# Antibody Fv variants against ribosomal protein uS15

The target is small ribosomal subunit protein uS15 from Mycoplasmopsis agalactiae.

Target sequence: MITKEQKAQIVAKYGANKKDTGNIFVQIAILTAEIEDLKPHFLANPKDNHSRRGFIAKITKRRILLQHLKKENFELYNKVLAELNLRK

Starting Fv, numbered sequentially along each chain: VH: QVQLQQSGPRLVRPSQTLSLTCAISGDSISRTSVYWSWIRQSPSRGLEWLGRTFSVSSWYNDYAVSVKSRITVNPDTSRNQFTLQLNSVTPEDTALYYCARETPFGRPFFRAIDYWGQGTLVTVSS VL: QSALTQPASVSGSPGQSITISCTGTSSDSRRRNYVSWYQQHPDKAPKVLLYEASKRPSGVSSRFSGSKSGNTASLTISGLQAEDQADYHCSSSTRFVPYVFGGGTKLTVL

Here is the predicted structure of the unmutated complex.
């Protein structure tokens, strides 16, 4: 789980300013950090079906945002994939 | 083959600005996912990360808190190089300065340094 | 944020294994501290030996291995050779905080 402070650090790193929380790149980055935090949990606890639904929902939301970005700004889409080490 | 070649003056007087340049060959400064940084080394403090610049949607910077008020790291895309400027130096800024490339090794957010410049010993004294 | 502690020096004879510690890394799994190790020969720039505590880049000998337990990371050099005589630096970062380095360890090969 990403804390409010950790989300603020992602906004500061990738946003235009410290209040740029609605930025699509920032949103994808926050989801990616949350997904990375949850992966070790599911490797260690494969039976936790309730937390798995939340994990899959985050992956699905990130995919939808990436698909939207691809259509609206293909150049930035490729840069976001490279920055966050994501597959097409 | 990536190489980082440093240049700049080796003697700077107190209160002046320390300026160093790092020229990149074998890679592009604009390449997304790698970061371009400055690190210094002294006997009293060891290795100290100072700051970095990197490109995604625009140019971004991160600076170490200890130098944040005095440091600027600028890309120069036309020359494929980046610079360090450190204002208001004191003798405590005397150190061996390195430029470096930070590489993700296949991970989001996290980097390690895979290429270092040759080092420039900068002395701050009267 | 906190300083990383390494021993100032270690020594070993050719063929032995030695371990260099780096203490002050976070044990909180949610923070995901990433530890890197760098080798530095005299008058040369550092070179990366390990990233993510235990992973080796291409071209680094398998004699170098690493581990992390709690707030301590360890670099182990097996089959010590004369060319291993160098300074060794650990670093730690999180996804949100840039690098902090340890004070360095001088390895002497007897």
């Amino acid at each position: 789980m990403i804390t409010k402070e950790q989300k603020a650090q992602i906004v500061a790193k990738y946003g235009a300013n410290k209040k740029d929380t609605g930025n699509i790149f920032v949103q994808i980055a926050i989801l990616t950090a949350e997904i990375e935090d949850l992966k070790p949990h599911f490797l260690a606890n494969p039976k936790d079906n309730h937390s798995r639904r939340g994990f899959i929902a985050k992956i699905t939301k990130r995919r939808i945002l990436l698909q939207h970005l691809k259509k609206e700004n293909f150049e930035l889409y490729n840069k976001v994939l490279a920055e966050l080490n994501l597959r097409k | 083959q990536v190489q980082l070649q440093q240049s700049g003056p080796r003697l700077v007087r107190p209160s002046q600005t320390l300026s160093l340049t790092c020229a990149i060959s074998g890679d592009s400064i604009s390449r997304t996912s790698v970061y371009w940084s400055w690190i210094r080394q002294s006997p009293s403090r060891g290795l100290e990360w100072l700051g970095r610049t990197f490109s995604v949607s625009s140019w971004y910077n991160d600076y170490a808190v200890s130098v944040k008020s005095r440091i600027t790291v600028n890309p120069d895309t036309s020359r494929n190089q980046f610079t360090l400027q450190l204002n208001s130096v004191t003798p405590e800024d005397t150190a061996l300065y390195y430029c470096a490339r930070e590489t993700p090794f296949g991970r989001p957010f996290f980097r390690a340094i895979d290429y270092w410049g040759q080092g420039t010993l900068v002395t701050v004294s009267s | 944020q906190s300083a990383l502690t390494q021993p100032a020096s270690v020594s070993g004879s050719p063929g032995q294994s030695i371990t260099i510690s780096c203490t002050g890394t976070s044990s909180d799994s949610r923070r995901r501290n990433y530890v890197s190790w760098y080798q530095q020969h005299p008058d040369k720039a550092p070179k990366v030996l390990l990233y993510e505590a235990s992973k080796r880049p291409s071209g680094v000998s398998s004699r170098f291995s690493g581990s992390k337990s709690g707030n301590t990371a360890s670099l182990t050099i097996s089959g010590l050779q004369a060319e291993d005589q160098a300074d060794y630096h650990c670093s730690s970062s999180t996804r949100f905080v840039p690098y902090v380095f340890g004070g360095g360890t001088k390895l002497t090969v007897l």

All structures and binding outcomes are predictions from modeled complexes, not measurements.

## 1. VH p.Arg107Gly/VL p.Arg95Ser

In the starting design, the first parent, VH Arg107 grazes target Glu36 and Asn85, and VL Arg95 forms a salt bridge with target Asp37. Under these edits, the interface is predicted to become much weaker, so the parent stays. No reliable pose emerges. Glycine may loosen CDR-H3, but the two effects cannot be separated here.

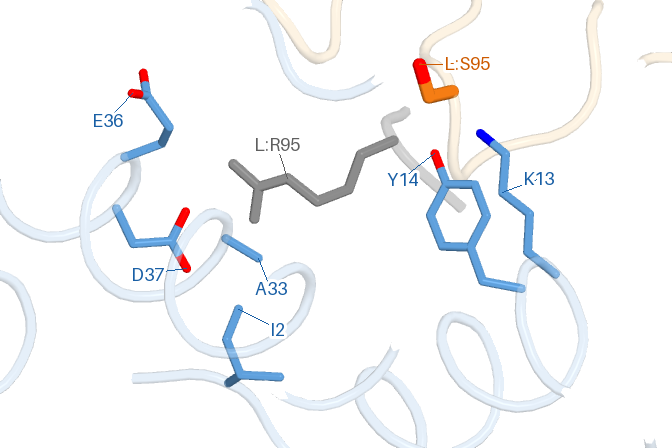
VL p.Arg95Ser is overlaid on the parent pose, with the old side chain gray, the new one orange, and target residues including Ala33, Glu36 and Asp37 blue. Each close-up shows one of several predicted models, with close polar atoms joined by dashes; a bond that most other predictions lack is treated as absent in the text.

## 2. VH p.Arg107His/p.Pro108Gln

VH Arg107 lightly contacts target Glu36 and Asn85, while VH Pro108 rests against target Thr32, Glu36 and Leu84. The pair pushes predicted binding sharply downward and is dropped. The model cannot place this variant with confidence. Losing proline plausibly removes both a compact packing surface and a restraint on the loop.

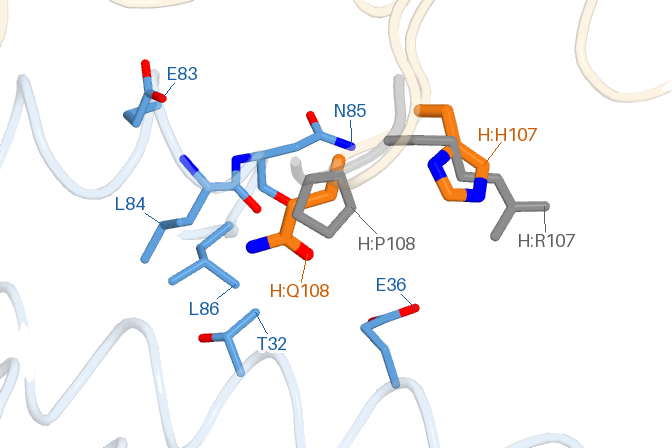
VH p.Arg107His/p.Pro108Gln is overlaid on the parent pose near target Thr32, Glu36, Leu84 and Asn85.

## 3. VH p.Ser33Gly/VL p.Phe96Trp

VH Ser33 skims target Ala82 and Glu83, and VL Phe96 lies against target Gln6, Gln9 and Ile10. After these edits, the binder is expected to hold the target more tightly than the parent does, and it becomes the new parent.

VH Gly33 remains a marginal contact, while VL Trp96 covers target Ile2, Gln6 and Ile10. Elsewhere, VH Arg107 gains a salt bridge to target Glu36, and VH Pro104 meets target Asn85. VH Tyr60 leaves target Tyr14 to hydrogen-bond with the target Lys13 backbone, and VH Pro108 loses target Leu84. The larger indole may suit the two isoleucines, or glycine may let the heavy-chain loops settle differently.

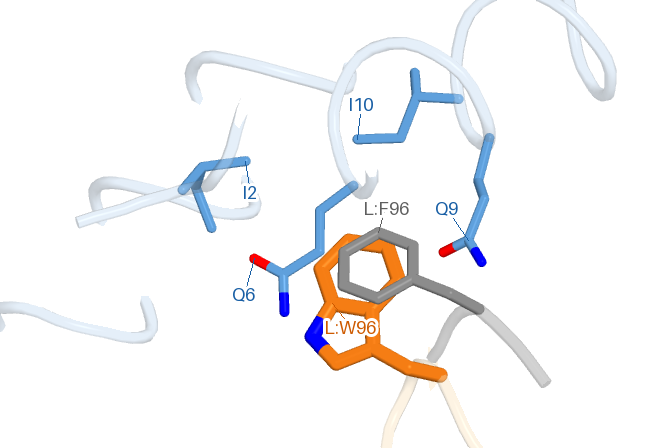
VL p.Phe96Trp is shown with target Ile2, Gln6, Gln9 and Ile10.

## 4. VH p.Arg111Tyr/VL p.Trp96His

VH Arg111 forms a salt bridge with target Glu83 and a hydrogen bond to its backbone. VL Trp96 covers target Ile2, Gln6 and Ile10. Under this pair, the modeled interface becomes far weaker, and the parent is kept. The pose is uncertain, but tyrosine cannot replace the positive charge and histidine offers less nonpolar surface, so either could contribute.

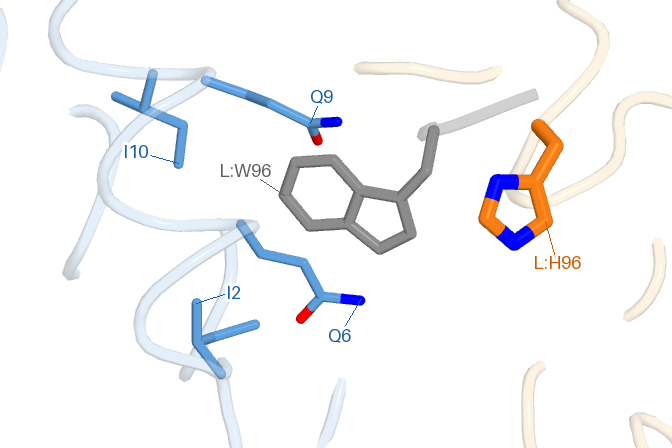
VL p.Trp96His is overlaid on the parent pose beside target Ile2, Gln6, Gln9 and Ile10.

## 5. VH p.Pro104Asp/p.Arg107Lys

VH Pro104 contacts target Asn85, and VH Arg107 pairs with target Glu36 close to the like-charged target Lys39. The edits drive predicted binding steeply downward and are discarded. No dependable contacts can be assigned. Lysine keeps the charge but lacks arginine's hydrogen-bonding geometry, and aspartate may disturb a loop shaped by proline.

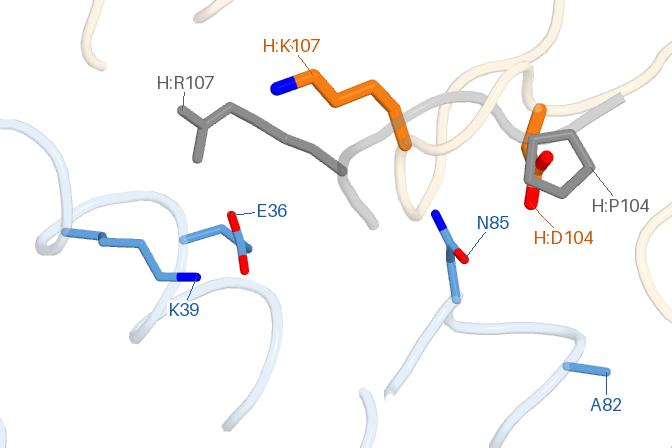
VH p.Pro104Asp/p.Arg107Lys is shown with target Glu36, Lys39, Ala82 and Asn85.

## 6. VH p.Val56Tyr/p.Phe109Arg

VH Val56 sits against target Tyr14, Phe25 and Glu83, and VH Phe109 against target Thr32, Ala33 and Leu84. After these edits, the binder is predicted to hold on far more loosely than the parent, which stays. The complex is not confidently modeled. Tyrosine may crowd the valine site, while arginine would bring a charge onto a largely nonpolar patch.

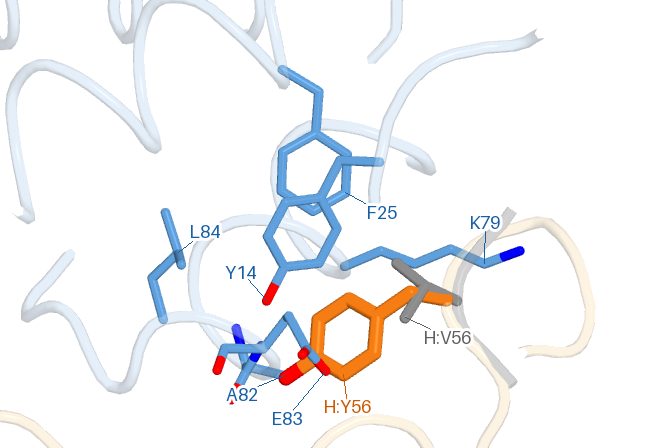
VH p.Val56Tyr is overlaid on the parent pose near target Tyr14, Phe25 and Glu83.

## 7. VH p.Arg52Asp/VL p.Arg32Ile

VH Arg52 lies near another positive charge, target Lys13, and VL Arg32 touches target Pro40. Under these edits, the computed interface becomes much weaker, and neither is carried forward.

Neither new residue keeps a stable target contact. VH Asp62 gains a salt bridge to target Lys13 and VH Pro108 regains target Leu84, while VL Arg95 loses its bridge to target Asp37. These shifts do not clearly explain so large a loss. VH Arg52 may have a structural role that outweighs its apparent repulsion.

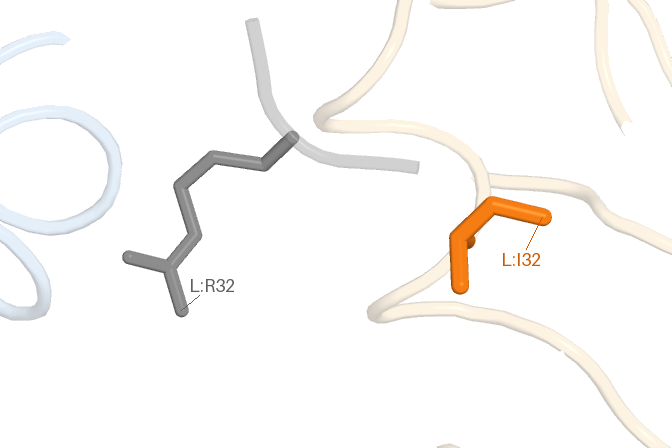
VL p.Arg32Ile is shown with the parent overlaid on the variant pose and no target residue near enough to draw.

## 8. VL p.Arg32Ile/p.Arg95Tyr

VL Arg32 touches target Pro40, while VL Arg95 contacts target Ala33 and pairs with target Asp37. The edits move predicted binding essentially nowhere, and the parent is retained.

VL Ile32 has no persistent contact, and VL Tyr95 only brushes target Ala33, Glu36 and Asp37. Both arginines therefore seem dispensable, which makes VH p.Arg52Asp the likelier cause of the loss in step 7.

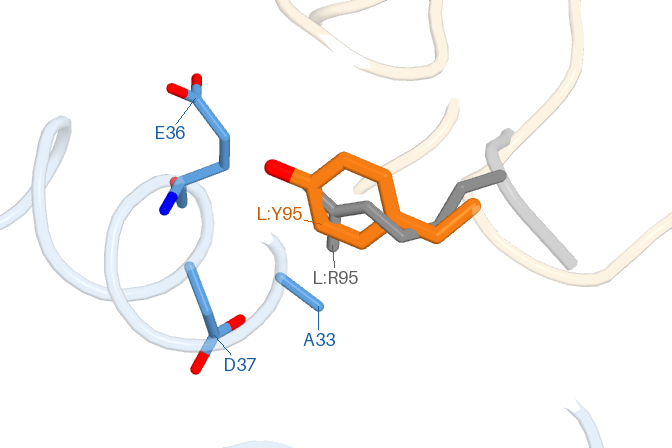
VL p.Arg95Tyr is shown with target Ala33, Glu36 and Asp37.

## 9. VH p.Thr32Ile/p.Val56Gln

VH Thr32 lies against target Lys79, Ala82 and Glu83, and VH Val56 against target Tyr14, Phe25 and Glu83. After these edits, the expected hold is looser than the parent's, so they are set aside.

VH Ile32 retains only target Lys79, VH Gln56 keeps valine's partners, and VH Pro108 picks up target Leu86. The cost may come from reduced CDR-H1 packing or from placing a polar amide against aromatic rings.

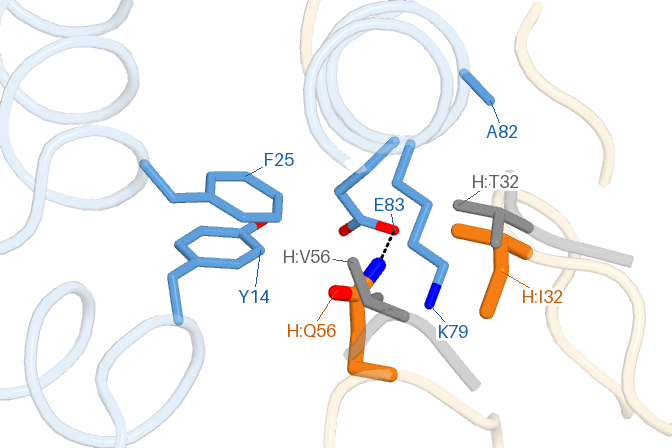
VH p.Thr32Ile/p.Val56Gln is shown with target Tyr14, Phe25, Lys79, Ala82 and Glu83.

## 10. VL p.Arg95Ser/p.Trp96Phe

VL Arg95 engages target Ala33 and Asp37, and VL Trp96 covers target Ile2, Gln6 and Ile10. Under this pair, the predicted interface becomes neither clearly stronger nor weaker, and the parent stays.

VL Ser95 merely grazes target Lys13. VL Phe96 contacts target Gln6, Ile10 and Ala33, and its backbone hydrogen-bonds to target Gln9. VH Phe109 adds target Ala29. These gains may offset the lost contacts. Tolerance of serine here also points toward VH p.Arg107Gly as the liability in step 1, although the backgrounds differ.

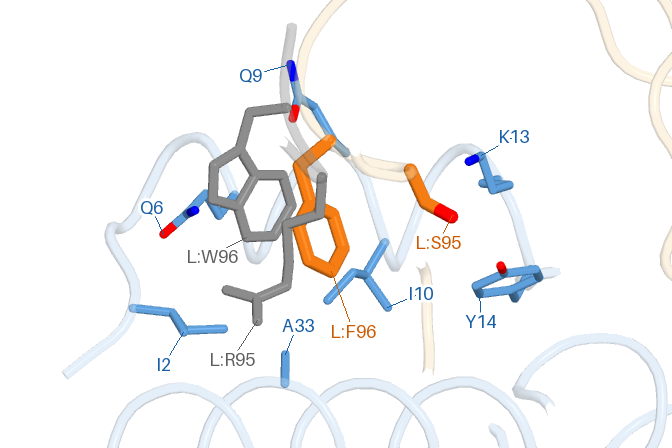
VL p.Arg95Ser/p.Trp96Phe is shown with target Ile2, Gln6, Gln9, Ile10, Lys13 and Ala33.

## 11. VH p.Pro104Leu/p.Arg107His

VH Pro104 rests on target Asn85, and VH Arg107 bridges to target Glu36 near target Lys39. The pair pushes computed binding far downward and is not kept. No trustworthy pose results. As in step 5, altered loop shape or a disrupted salt bridge could be responsible, and neither is tested alone.

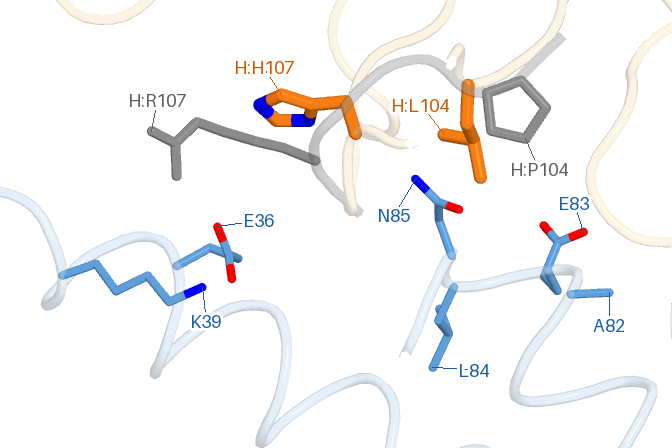
VH p.Pro104Leu/p.Arg107His is overlaid on the parent pose near target Glu36, Lys39 and Asn85.

## 12. VH p.Tyr35Phe/p.Gly106Gln

VH Tyr35 hydrogen-bonds to target Lys13 and Glu83 and leans on the latter. The VH Gly106 backbone hydrogen-bonds to target Asn85. After these edits, the binder is predicted to hold on much more loosely, so the parent remains. The variant's placement is unreliable. Phenylalanine lacks the bonding hydroxyl, and a side chain at VH 106 may strain the loop.

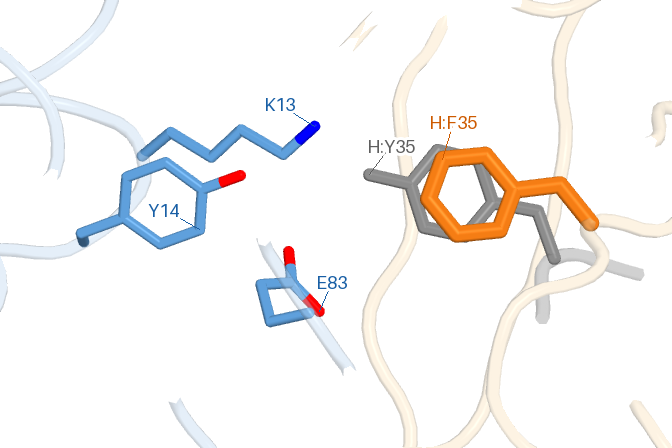
VH p.Tyr35Phe is shown with target Lys13, Tyr14 and Glu83.

## 13. VH p.Tyr60His/p.Phe105Leu

VH Tyr60 lies against target Lys13 and hydrogen-bonds to its backbone, while VH Phe105 skims target Asn85. Under these edits, the interface is predicted to become much stronger, and the variant becomes the parent.

VH His60 and VH Leu105 make the same contacts as their predecessors, so contacts do not explain the gain. Smaller side chains may fit with less strain, but neither edit can be credited alone.

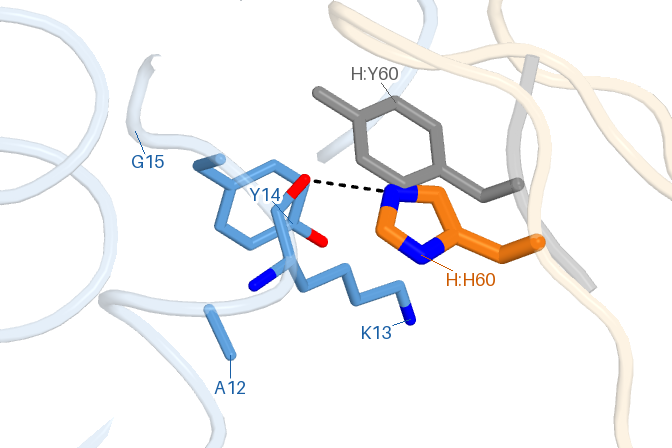
VH p.Tyr60His is shown with target Ala12, Lys13, Tyr14 and Gly15.

## 14. VH p.Val56Gly/p.Leu105Ile

VH Val56 nestles against target Tyr14, Phe25 and Glu83, and VH Leu105 brushes target Asn85. The edits send predicted binding sharply downward and are dropped.

VH Gly56 makes no lasting contact, although VH Ser57 gains a hydrogen bond to the target Gly15 backbone. VH Ile105 still brushes target Asn85. Lost packing on the aromatic patch is the likelier cause, though isoleucine's branching could also affect CDR-H3.

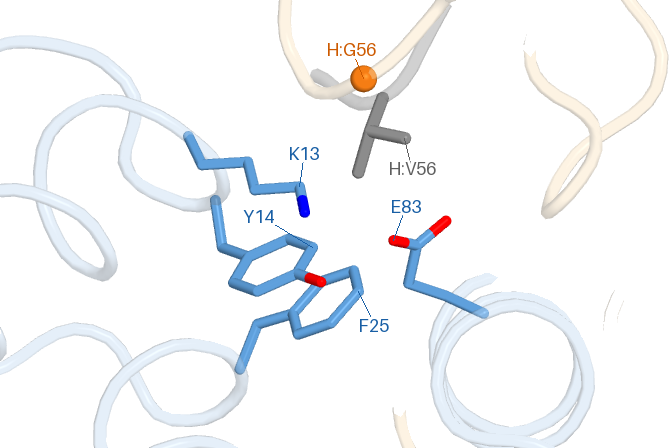
VH p.Val56Gly is shown with target Lys13, Tyr14, Phe25 and Glu83.

## 15. VH p.Pro108His/VL p.Trp96Gln

VH Pro108 contacts target Thr32 and Glu36, and VL Trp96 covers target Ile2, Gln6 and Ile10. After these edits, the modeled hold is far looser than that of the parent, which is retained.

VH His108 keeps proline's partners, adds target Leu86 and hydrogen-bonds to the backbone of target Leu84 and Asn85. VL Gln96 scarcely reaches target Gln6. The added bonds apparently cannot repay the loss of aromatic packing, proline rigidity or both.

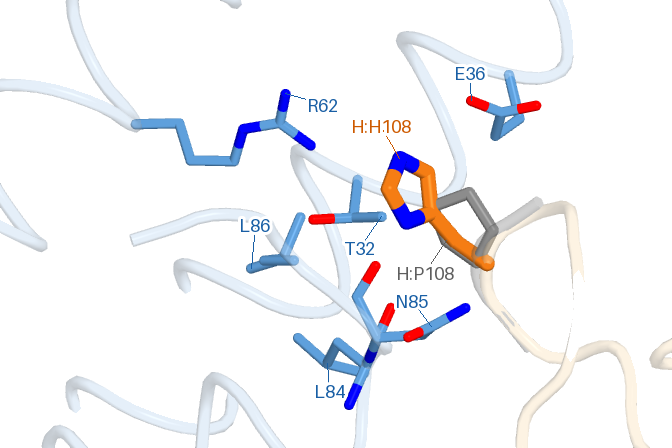
VH p.Pro108His is shown with target Thr32, Glu36, Leu84, Asn85 and Leu86.

## 16. VH p.Tyr35Phe/VL p.Trp96Phe

VH Tyr35 hydrogen-bonds to target Lys13 and Glu83, and VL Trp96 lies over target Ile2, Gln6 and Ile10. Under this pair, the predicted interface becomes much weaker, and the parent stays.

VH Phe35 loses the hydrogen bonds and only grazes those partners, while VL Phe96 keeps target Gln6 and Ile10. Because VL Phe96 is tolerated in step 10, albeit in another background, the missing hydroxyl is the more plausible cause.

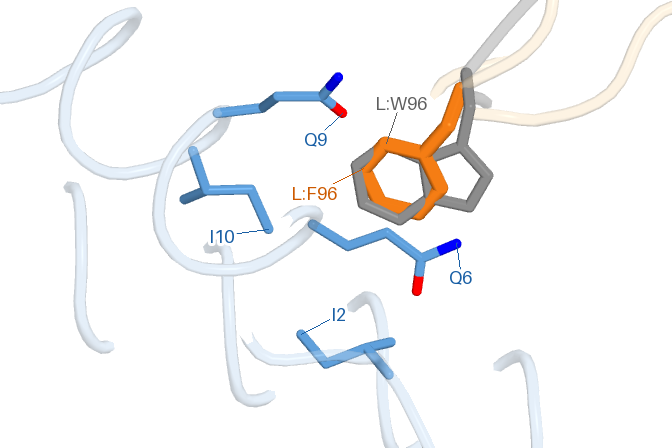
VL p.Trp96Phe is shown with target Ile2, Gln6, Gln9 and Ile10.

## 17. VH p.Phe54Tyr/p.Gly106Tyr

VH Phe54 rests on target Lys13, and the VH Gly106 backbone hydrogen-bonds to target Asn85. The edits push expected binding downward and are not adopted.

VH Tyr54 preserves the lysine contact. VH Tyr106 only skims target Asn85, which bonds to the VH Leu105 backbone instead. VH Thr32 gains target Glu83, and VH Arg107 is no longer close to target Lys39. This suggests an unfavorable CDR-H3 rearrangement once glycine is replaced, though a cost from VH Tyr54 is not excluded.

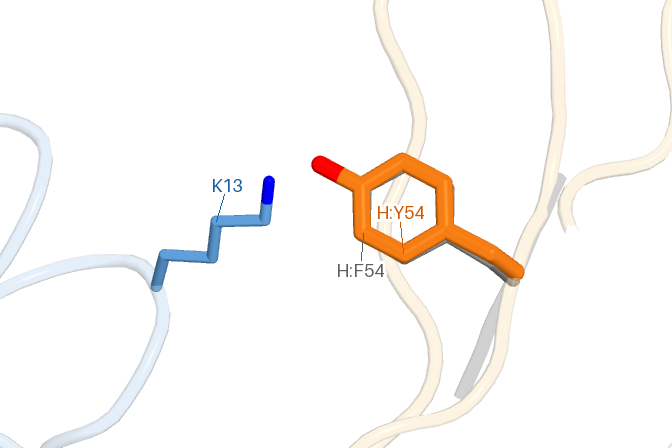
VH p.Phe54Tyr is shown with target Lys13.

## Best-ranked design

The step 13 variant ranks highest, with predicted binding far better than the start. It carries VH p.Ser33Gly/p.Tyr60His/p.Phe105Leu and VL p.Phe96Trp, and its interface is modeled with confidence.

Final sequence: VH: QVQLQQSGPRLVRPSQTLSLTCAISGDSISRTGVYWSWIRQSPSRGLEWLGRTFSVSSWHNDYAVSVKSRITVNPDTSRNQFTLQLNSVTPEDTALYYCARETPLGRPFFRAIDYWGQGTLVTVSS VL: QSALTQPASVSGSPGQSITISCTGTSSDSRRRNYVSWYQQHPDKAPKVLLYEASKRPSGVSSRFSGSKSGNTASLTISGLQAEDQADYHCSSSTRWVPYVFGGGTKLTVL

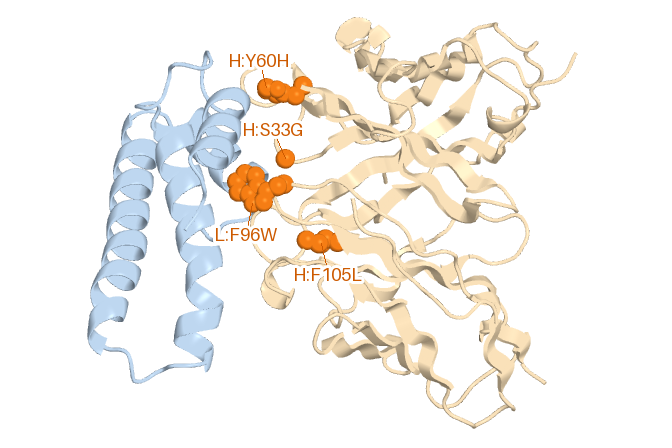
The whole complex is shown with the target pale blue, the binder pale orange and side chains that differ from the start as orange spheres.

## What the predictions favor

The predictions favor a polar center on target Lys13 and Glu83. The VH Tyr35 hydroxyl bonds to both, VH Arg111 supplies a positive charge for the glutamate, and the rings of VH Phe54 and VH His60 lie against the lysine.

Around it, they favor fitted nonpolar side chains: compact VH Val56 on target Tyr14 and Phe25, VH Phe109 on target Ala29, Thr32, Ala33 and Leu84, and tryptophan or possibly phenylalanine at VL 96 over target Gln6 and Ile10. In CDR-H3, the preferred design keeps VH Pro104 and Gly106 beside target Asn85, VH Arg107 paired with target Glu36, and VH Pro108 against target Thr32. Smaller residues at VH 33, 60 and 105 accompany the gains, while VL 32 and 95 appear permissive.

All of this is inferred from paired edits. Within that limit, the predictions argue against replacing those CDR-H3 prolines, glycine or arginines, removing the VH Tyr35 hydroxyl, putting polar groups on the nonpolar patches, resizing VH Val56, or reversing the charge of VH Arg52 merely because a target lysine is near.